Replacements in an antibody Fv against a PaaI family thioesterase

The target was a PaaI family thioesterase from Vibrio aestuarianus, possibly a single domain of it. The site lay across several strands and adjoining loops.

Target sequence: MTAQIVATEKMQGYRGVMQGGLISTLHDSAMTHCLFAKDIHAMTAELTVRYLSPVPLYQSLTVETTLIKQKRTIYYLDSSIFCGEQCLSTATAKFMCQGNNEYFKK

Starting Fv: VH: EVQLQQSGAELVRAGSSVKMSCKASGYTFTRFNINWVKQRPGQGLEWIGYIRAITGTTKYNEKFKGKTTLTVDKSSSTAYMQLRSLTSEDSAVYFCARRGSDLTVGGYAYWGQGTTLTVSS VL: DISMTQGTSSLSARLGDRVTISCRASQDISNKLNWYQQKPDGTVSLLIYYASNLYSGVPSRFSGSGSGTDYSLTISTLEQEDIATYFCQQTYVIPTTFGGGTKLEIK

All structures and binding outcomes here came from calculation rather than experiment. Residues are numbered sequentially along each chain, not by an antibody scheme.

In the starting model, the first baseline, the heavy-chain CDRs gathered around the target stretch from F82 to C87, which turns through G84 and E85, and also reached target L52, S53, P56 and E64. Each step was made on the baseline, the best design so far, and compared with it.

In step 1, heavy-chain R31S+L103V was predicted to bind more weakly. In CDR-H1, R31 had lain against target L52 and hydrogen-bonded to S53 and the L52 and C87 backbones. In CDR-H3, L103 had covered target P56, C83 and Q86. The shorter side chains probably lacked that reach, but the variant could not be placed reliably.

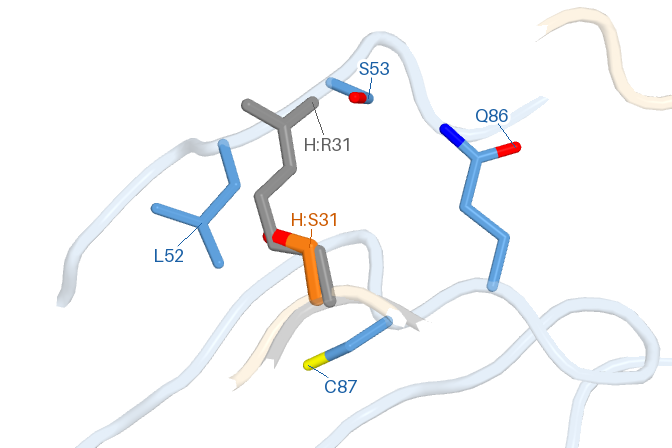
Heavy-chain R31S beside target L52, S53 and C87, with the old side chain gray, the new one orange and the target residues blue. Dashes in these pictures mark polar contacts in a single prediction; the text goes by what most predictions agree on, which may be fewer bonds.

Step 2, heavy-chain F32R+I54S, scored below the baseline. F32 had rested on target Q86, and I54 on target F82. No dependable pose emerged, so it was only an inference that a charged and a small polar residue packed less well than these nonpolar ones.

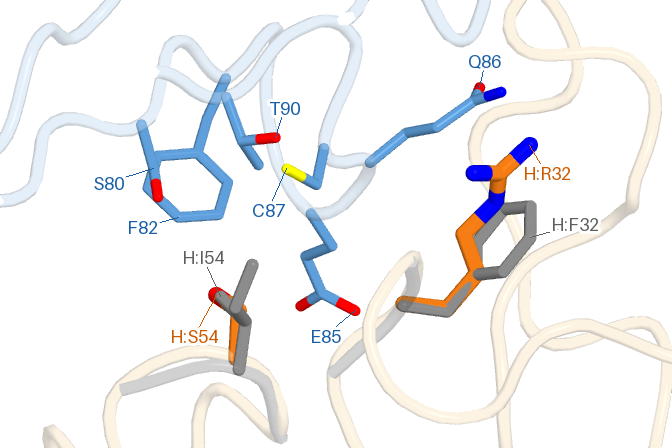
Heavy-chain F32R+I54S overlaid on the baseline pose, near target F82 and Q86.

Heavy-chain R52G+L103Y, step 3, underperformed in silico. R52 in CDR-H2 had formed a salt bridge with target E64, packed against E64 and F82, and hydrogen-bonded to the G84 backbone. Glycine had no side chain to offer, and tyrosine may have crowded the leucine's patch, although the variant's position was uncertain.

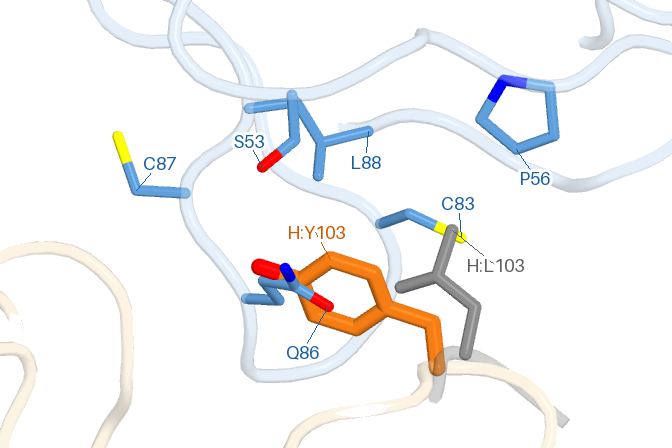
Heavy-chain L103Y overlaid on the baseline pose, near target P56, C83 and Q86.

In step 4, heavy-chain T55R+T57S was predicted to bind much more tightly and became the baseline. Both threonines had only grazed target E64, with T55 also brushing S80. S57 now hydrogen-bonded to E64, its hydroxyl a natural partner for the carboxylate, while R55 made no persistent contact. Elsewhere, heavy-chain I54 gained packing on target T90, and heavy-chain R99 a salt bridge with target E85. Added positive charge may have suited this acidic area, but neither replacement was tested alone.

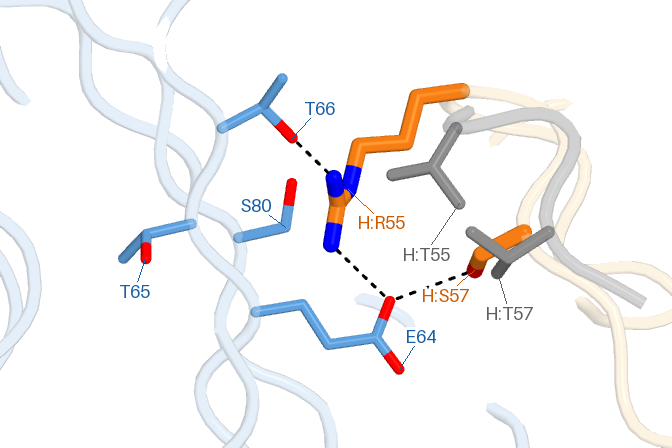
Heavy-chain T55R+T57S beside target E64, T66 and S80.

Step 5, heavy-chain R52Y+L103M, scored far below the new baseline. Tyrosine could not reproduce the arginine's salt bridge to target E64, and flexible methionine may have fitted target P56, C83 and Q86 less snugly than leucine. Without a trustworthy pose, both explanations stayed tentative.

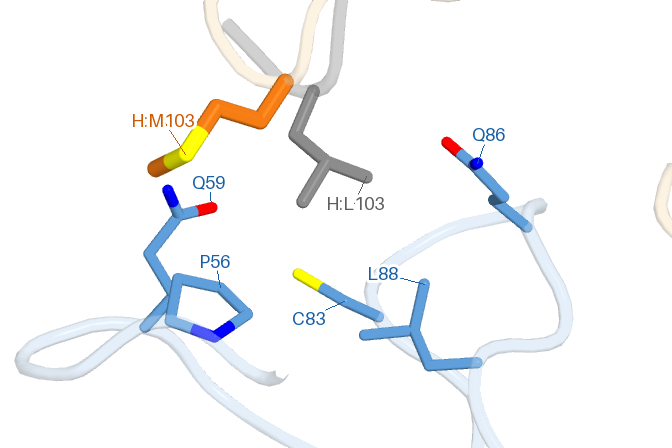
Heavy-chain L103M superposed on the baseline pose, with target P56, C83 and Q86.

Heavy-chain I54V+S101A+V105I, step 6, was predicted to be neutral and was not kept. Valine at 54 still packed against target F82 but no longer reached T90, suggesting that the T90 contact was dispensable. Position 101 skimmed target Q86 as either serine or alanine, and position 105 had no lasting contact either way.

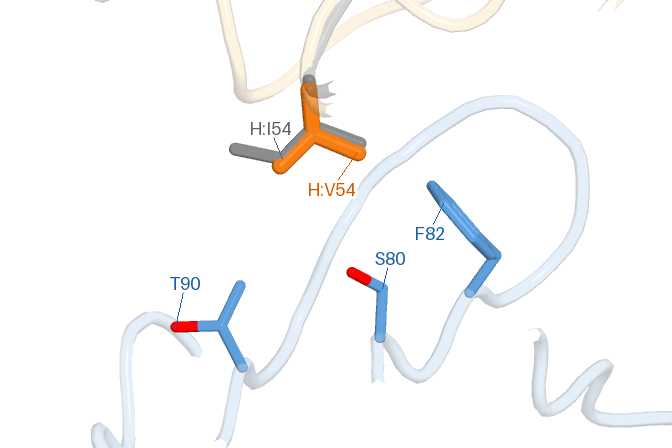
Heavy-chain I54V beside target S80, F82 and T90.

In step 7, heavy-chain R55K+L103Q was predicted to be strongly deleterious. Lysine preserved the charge at a position then lacking a steady partner, whereas glutamine put a polar amide where leucine had met target P56, C83 and Q86. That made L103Q the likelier cause, though it was not isolated and the complex could not be modelled with confidence.

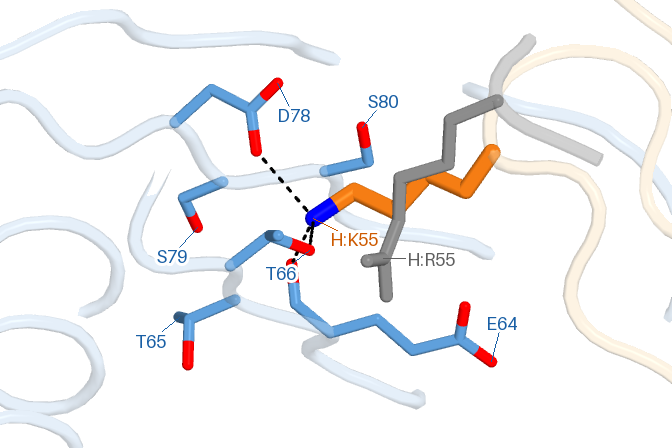
Heavy-chain R55K near target E64, T66, D78 and S80.

Step 8, heavy-chain A53P+I54V together with light-chain N53K, outperformed the baseline in silico, and all three replacements were carried forward. V54 again kept target F82 and gave up T90. Neither chain's position 53 held a steady contact before or after, so the contacts did not explain the gain. Proline may have stiffened CDR-H2 in a useful shape.

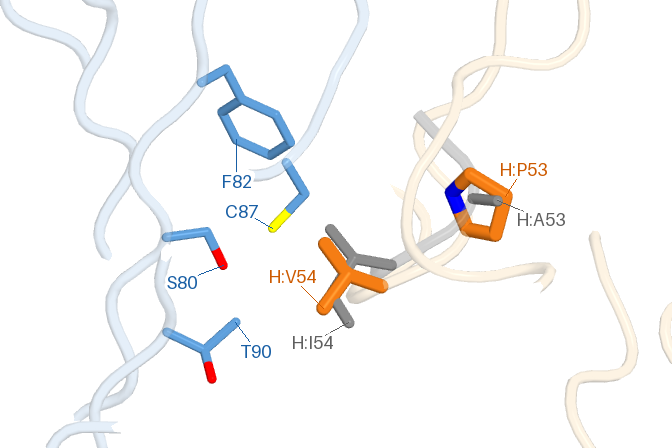
Heavy-chain A53P+I54V near target F82, C87 and T90.

Heavy-chain R31P+N35Y+V54F, step 9, was predicted to bind far more weakly. Proline removed the long side chain that had lain on target L52, tyrosine replaced an asparagine hydrogen-bonded to target E85, and phenylalanine added bulk against target F82. Any of these could have upset the fit, and no reliable pose was available to distinguish them.

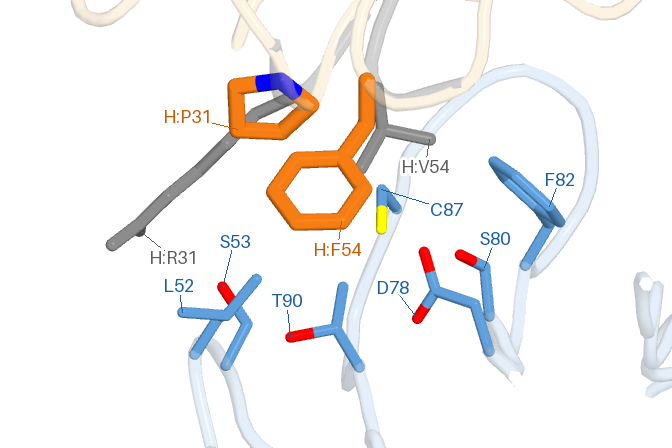
Heavy-chain R31P+V54F laid over the baseline pose, with target L52, S53, F82 and C87.

In step 10, heavy-chain F32T+N35Y+R52W underperformed badly in silico. The original residues had supplied packing on target Q86, a hydrogen bond to E85 and the salt bridge to E64, respectively. The new binding geometry was unresolved, but large uncharged rings at 35 and 52 were plausibly poor substitutes beside those glutamates.

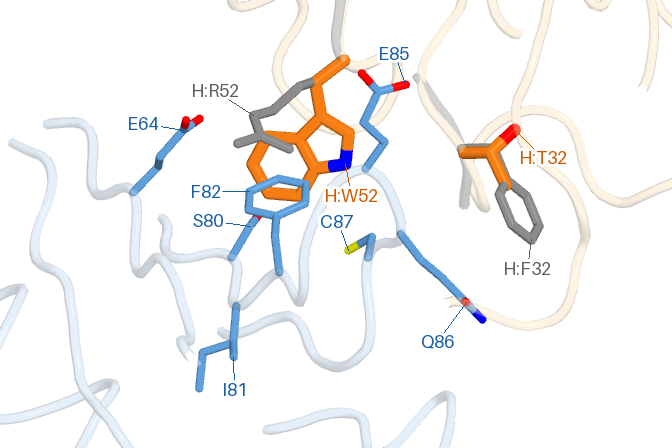
Heavy-chain F32T+R52W overlaid on the baseline pose, near target E64, F82, E85 and Q86.

Step 11, heavy-chain R52V+V54Y+R99Y, scored far below the baseline. It removed the arginines paired with target E64 and E85 and set a large ring where valine had met target F82. Lost charge pairing and crowding were reasonable suspects, though the variant found no convincing placement.

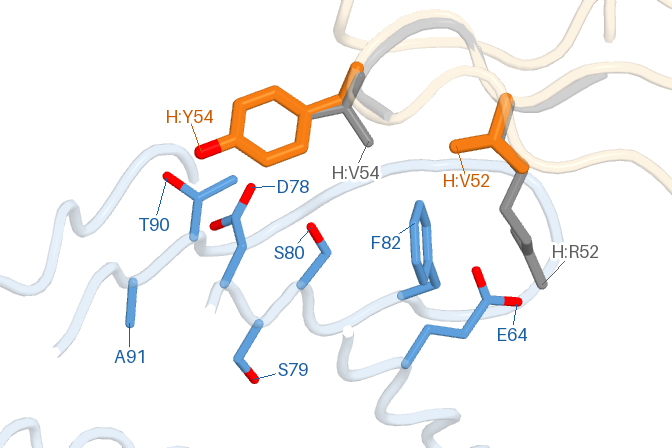
Heavy-chain R52V+V54Y superposed on the baseline pose, near target E64, F82 and T90.

Heavy-chain F32T+N35H+Y108F, step 12, was predicted to be highly deleterious. T32 traded packing on target Q86 for a hydrogen bond to the E85 backbone. H35 still hydrogen-bonded to E85 and now pressed against it, while F108 lost the tyrosine's glancing contact there. Heavy-chain R31 gained hydrogen bonds to target S53 and C87, but heavy-chain N33 lost its main-chain bond with E85. CDR-H1 had perhaps shifted, with the new bonds failing to repay the lost ring packing and backbone pairing.

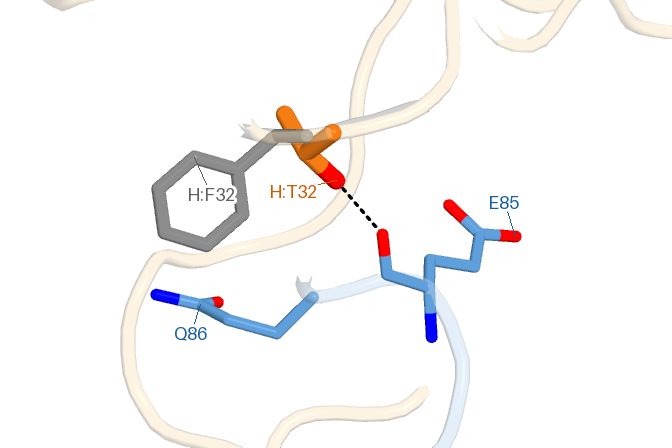
Heavy-chain F32T beside target E85 and Q86.

In step 13, heavy-chain G106K+A109I was predicted to bind more tightly and became the baseline. Neither CDR-H3 position had made steady contact, and afterwards the only addition there was a light touch of K106 on target Q59. Heavy-chain R55, which had by then come to pack on target D78, lost that packing but was salt-bridged to D78 in the new model. These contacts left the gain largely unexplained; loop shape or added positive charge may have contributed.

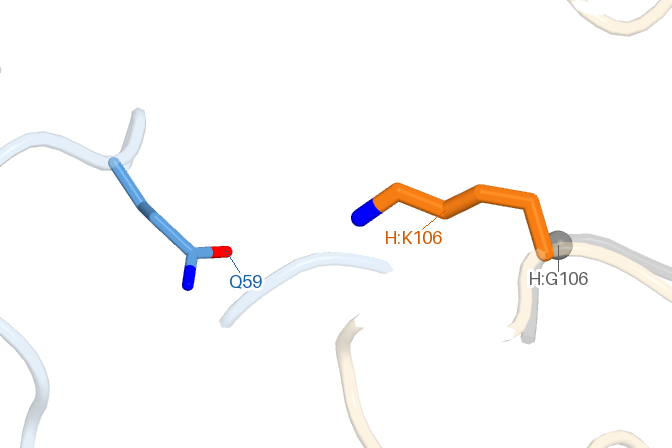
Heavy-chain G106K beside target Q59.

Step 14, heavy-chain R31N+V54I+R99Y, underperformed in silico. N31 kept the main-chain bond to target C87 but let go of L52, and Y99 packed on target E85 without the salt bridge. I54 regained target T90, heavy-chain N33 added a hydrogen bond to E85, and heavy-chain R52 packed on E64. Those gains apparently did not make up for the missing arginines.

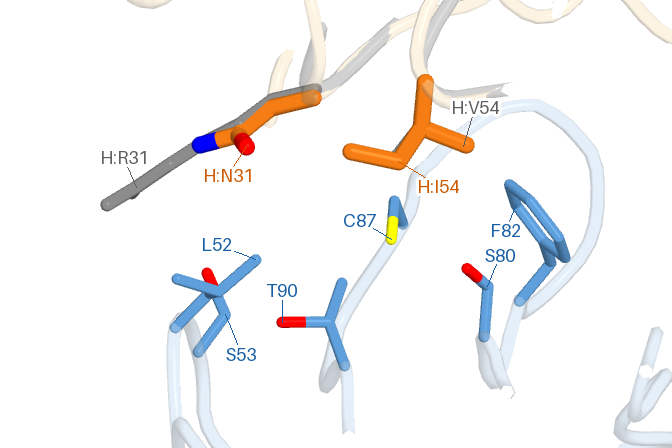
Heavy-chain R31N+V54I near target L52, F82, C87 and T90.

Heavy-chain N33K+Y50N, step 15, was predicted to bind much more weakly. K33 retained the backbone bond and packing with target E85, and position 50 still only brushed it. Heavy-chain R31 gained contacts with target S53 and C87, while heavy-chain R55 lost its salt bridge to target D78. That loss may have mattered, but the contacts at the replaced positions did not account for so large a drop.

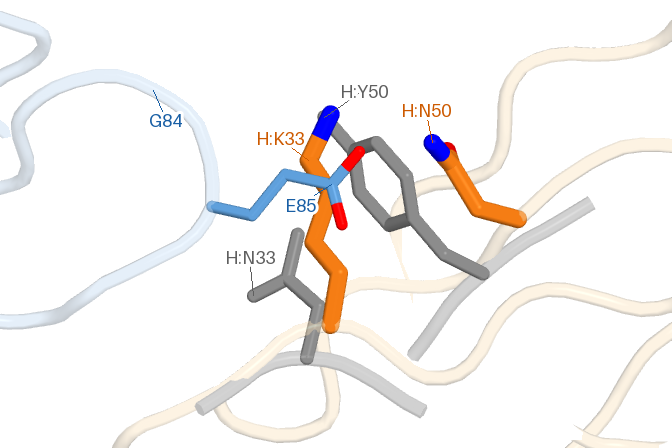
Heavy-chain N33K+Y50N beside target G84 and E85.

The best design overall came from step 13 and was predicted to bind much more tightly than the start, with a confidently modelled interface. It carried heavy-chain A53P+I54V+T55R+T57S+G106K+A109I and light-chain N53K.

Final Fv: VH: EVQLQQSGAELVRAGSSVKMSCKASGYTFTRFNINWVKQRPGQGLEWIGYIRPVRGSTKYNEKFKGKTTLTVDKSSSTAYMQLRSLTSEDSAVYFCARRGSDLTVKGYIYWGQGTTLTVSS VL: DISMTQGTSSLSARLGDRVTISCRASQDISNKLNWYQQKPDGTVSLLIYYASKLYSGVPSRFSGSGSGTDYSLTISTLEQEDIATYFCQQTYVIPTTFGGGTKLEIK

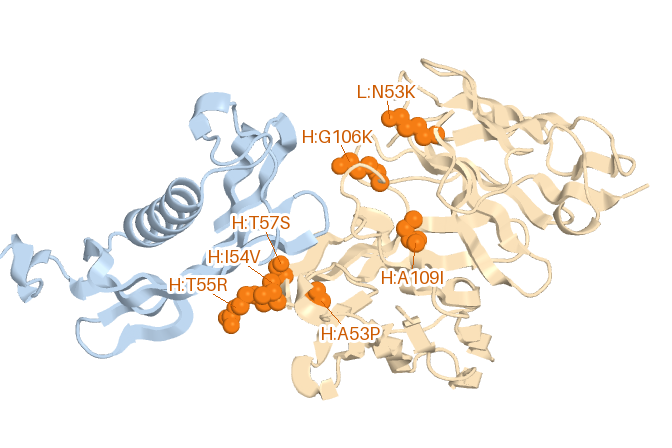
The whole final complex, with the target pale blue, the binder pale orange and side chains that differ from the start as orange spheres.

Taken together, the predictions favored a heavy chain that met the target's acidic residues with arginines and small hydrogen-bond donors: R52 and S57 at target E64, R99 and N35 at target E85, and R55 at target D78. They also favored keeping the main-chain bonds from heavy-chain R31 and N33 to target C87 and E85, with the long R31 side chain against target L52. For packing, they preferred heavy-chain F32 on target Q86, valine or isoleucine at heavy-chain 54 on target F82, and heavy-chain L103 over target P56, C83 and Q86.

The predicted gains came at the margins of this core. Since replacements always came in groups, the warnings apply to combinations: the predictions disfavored heavy-chain variants that gave up arginine at 31, 52 or 99, replaced F32 or L103, put a ring at 35 or 54, or changed N33 and Y50 together.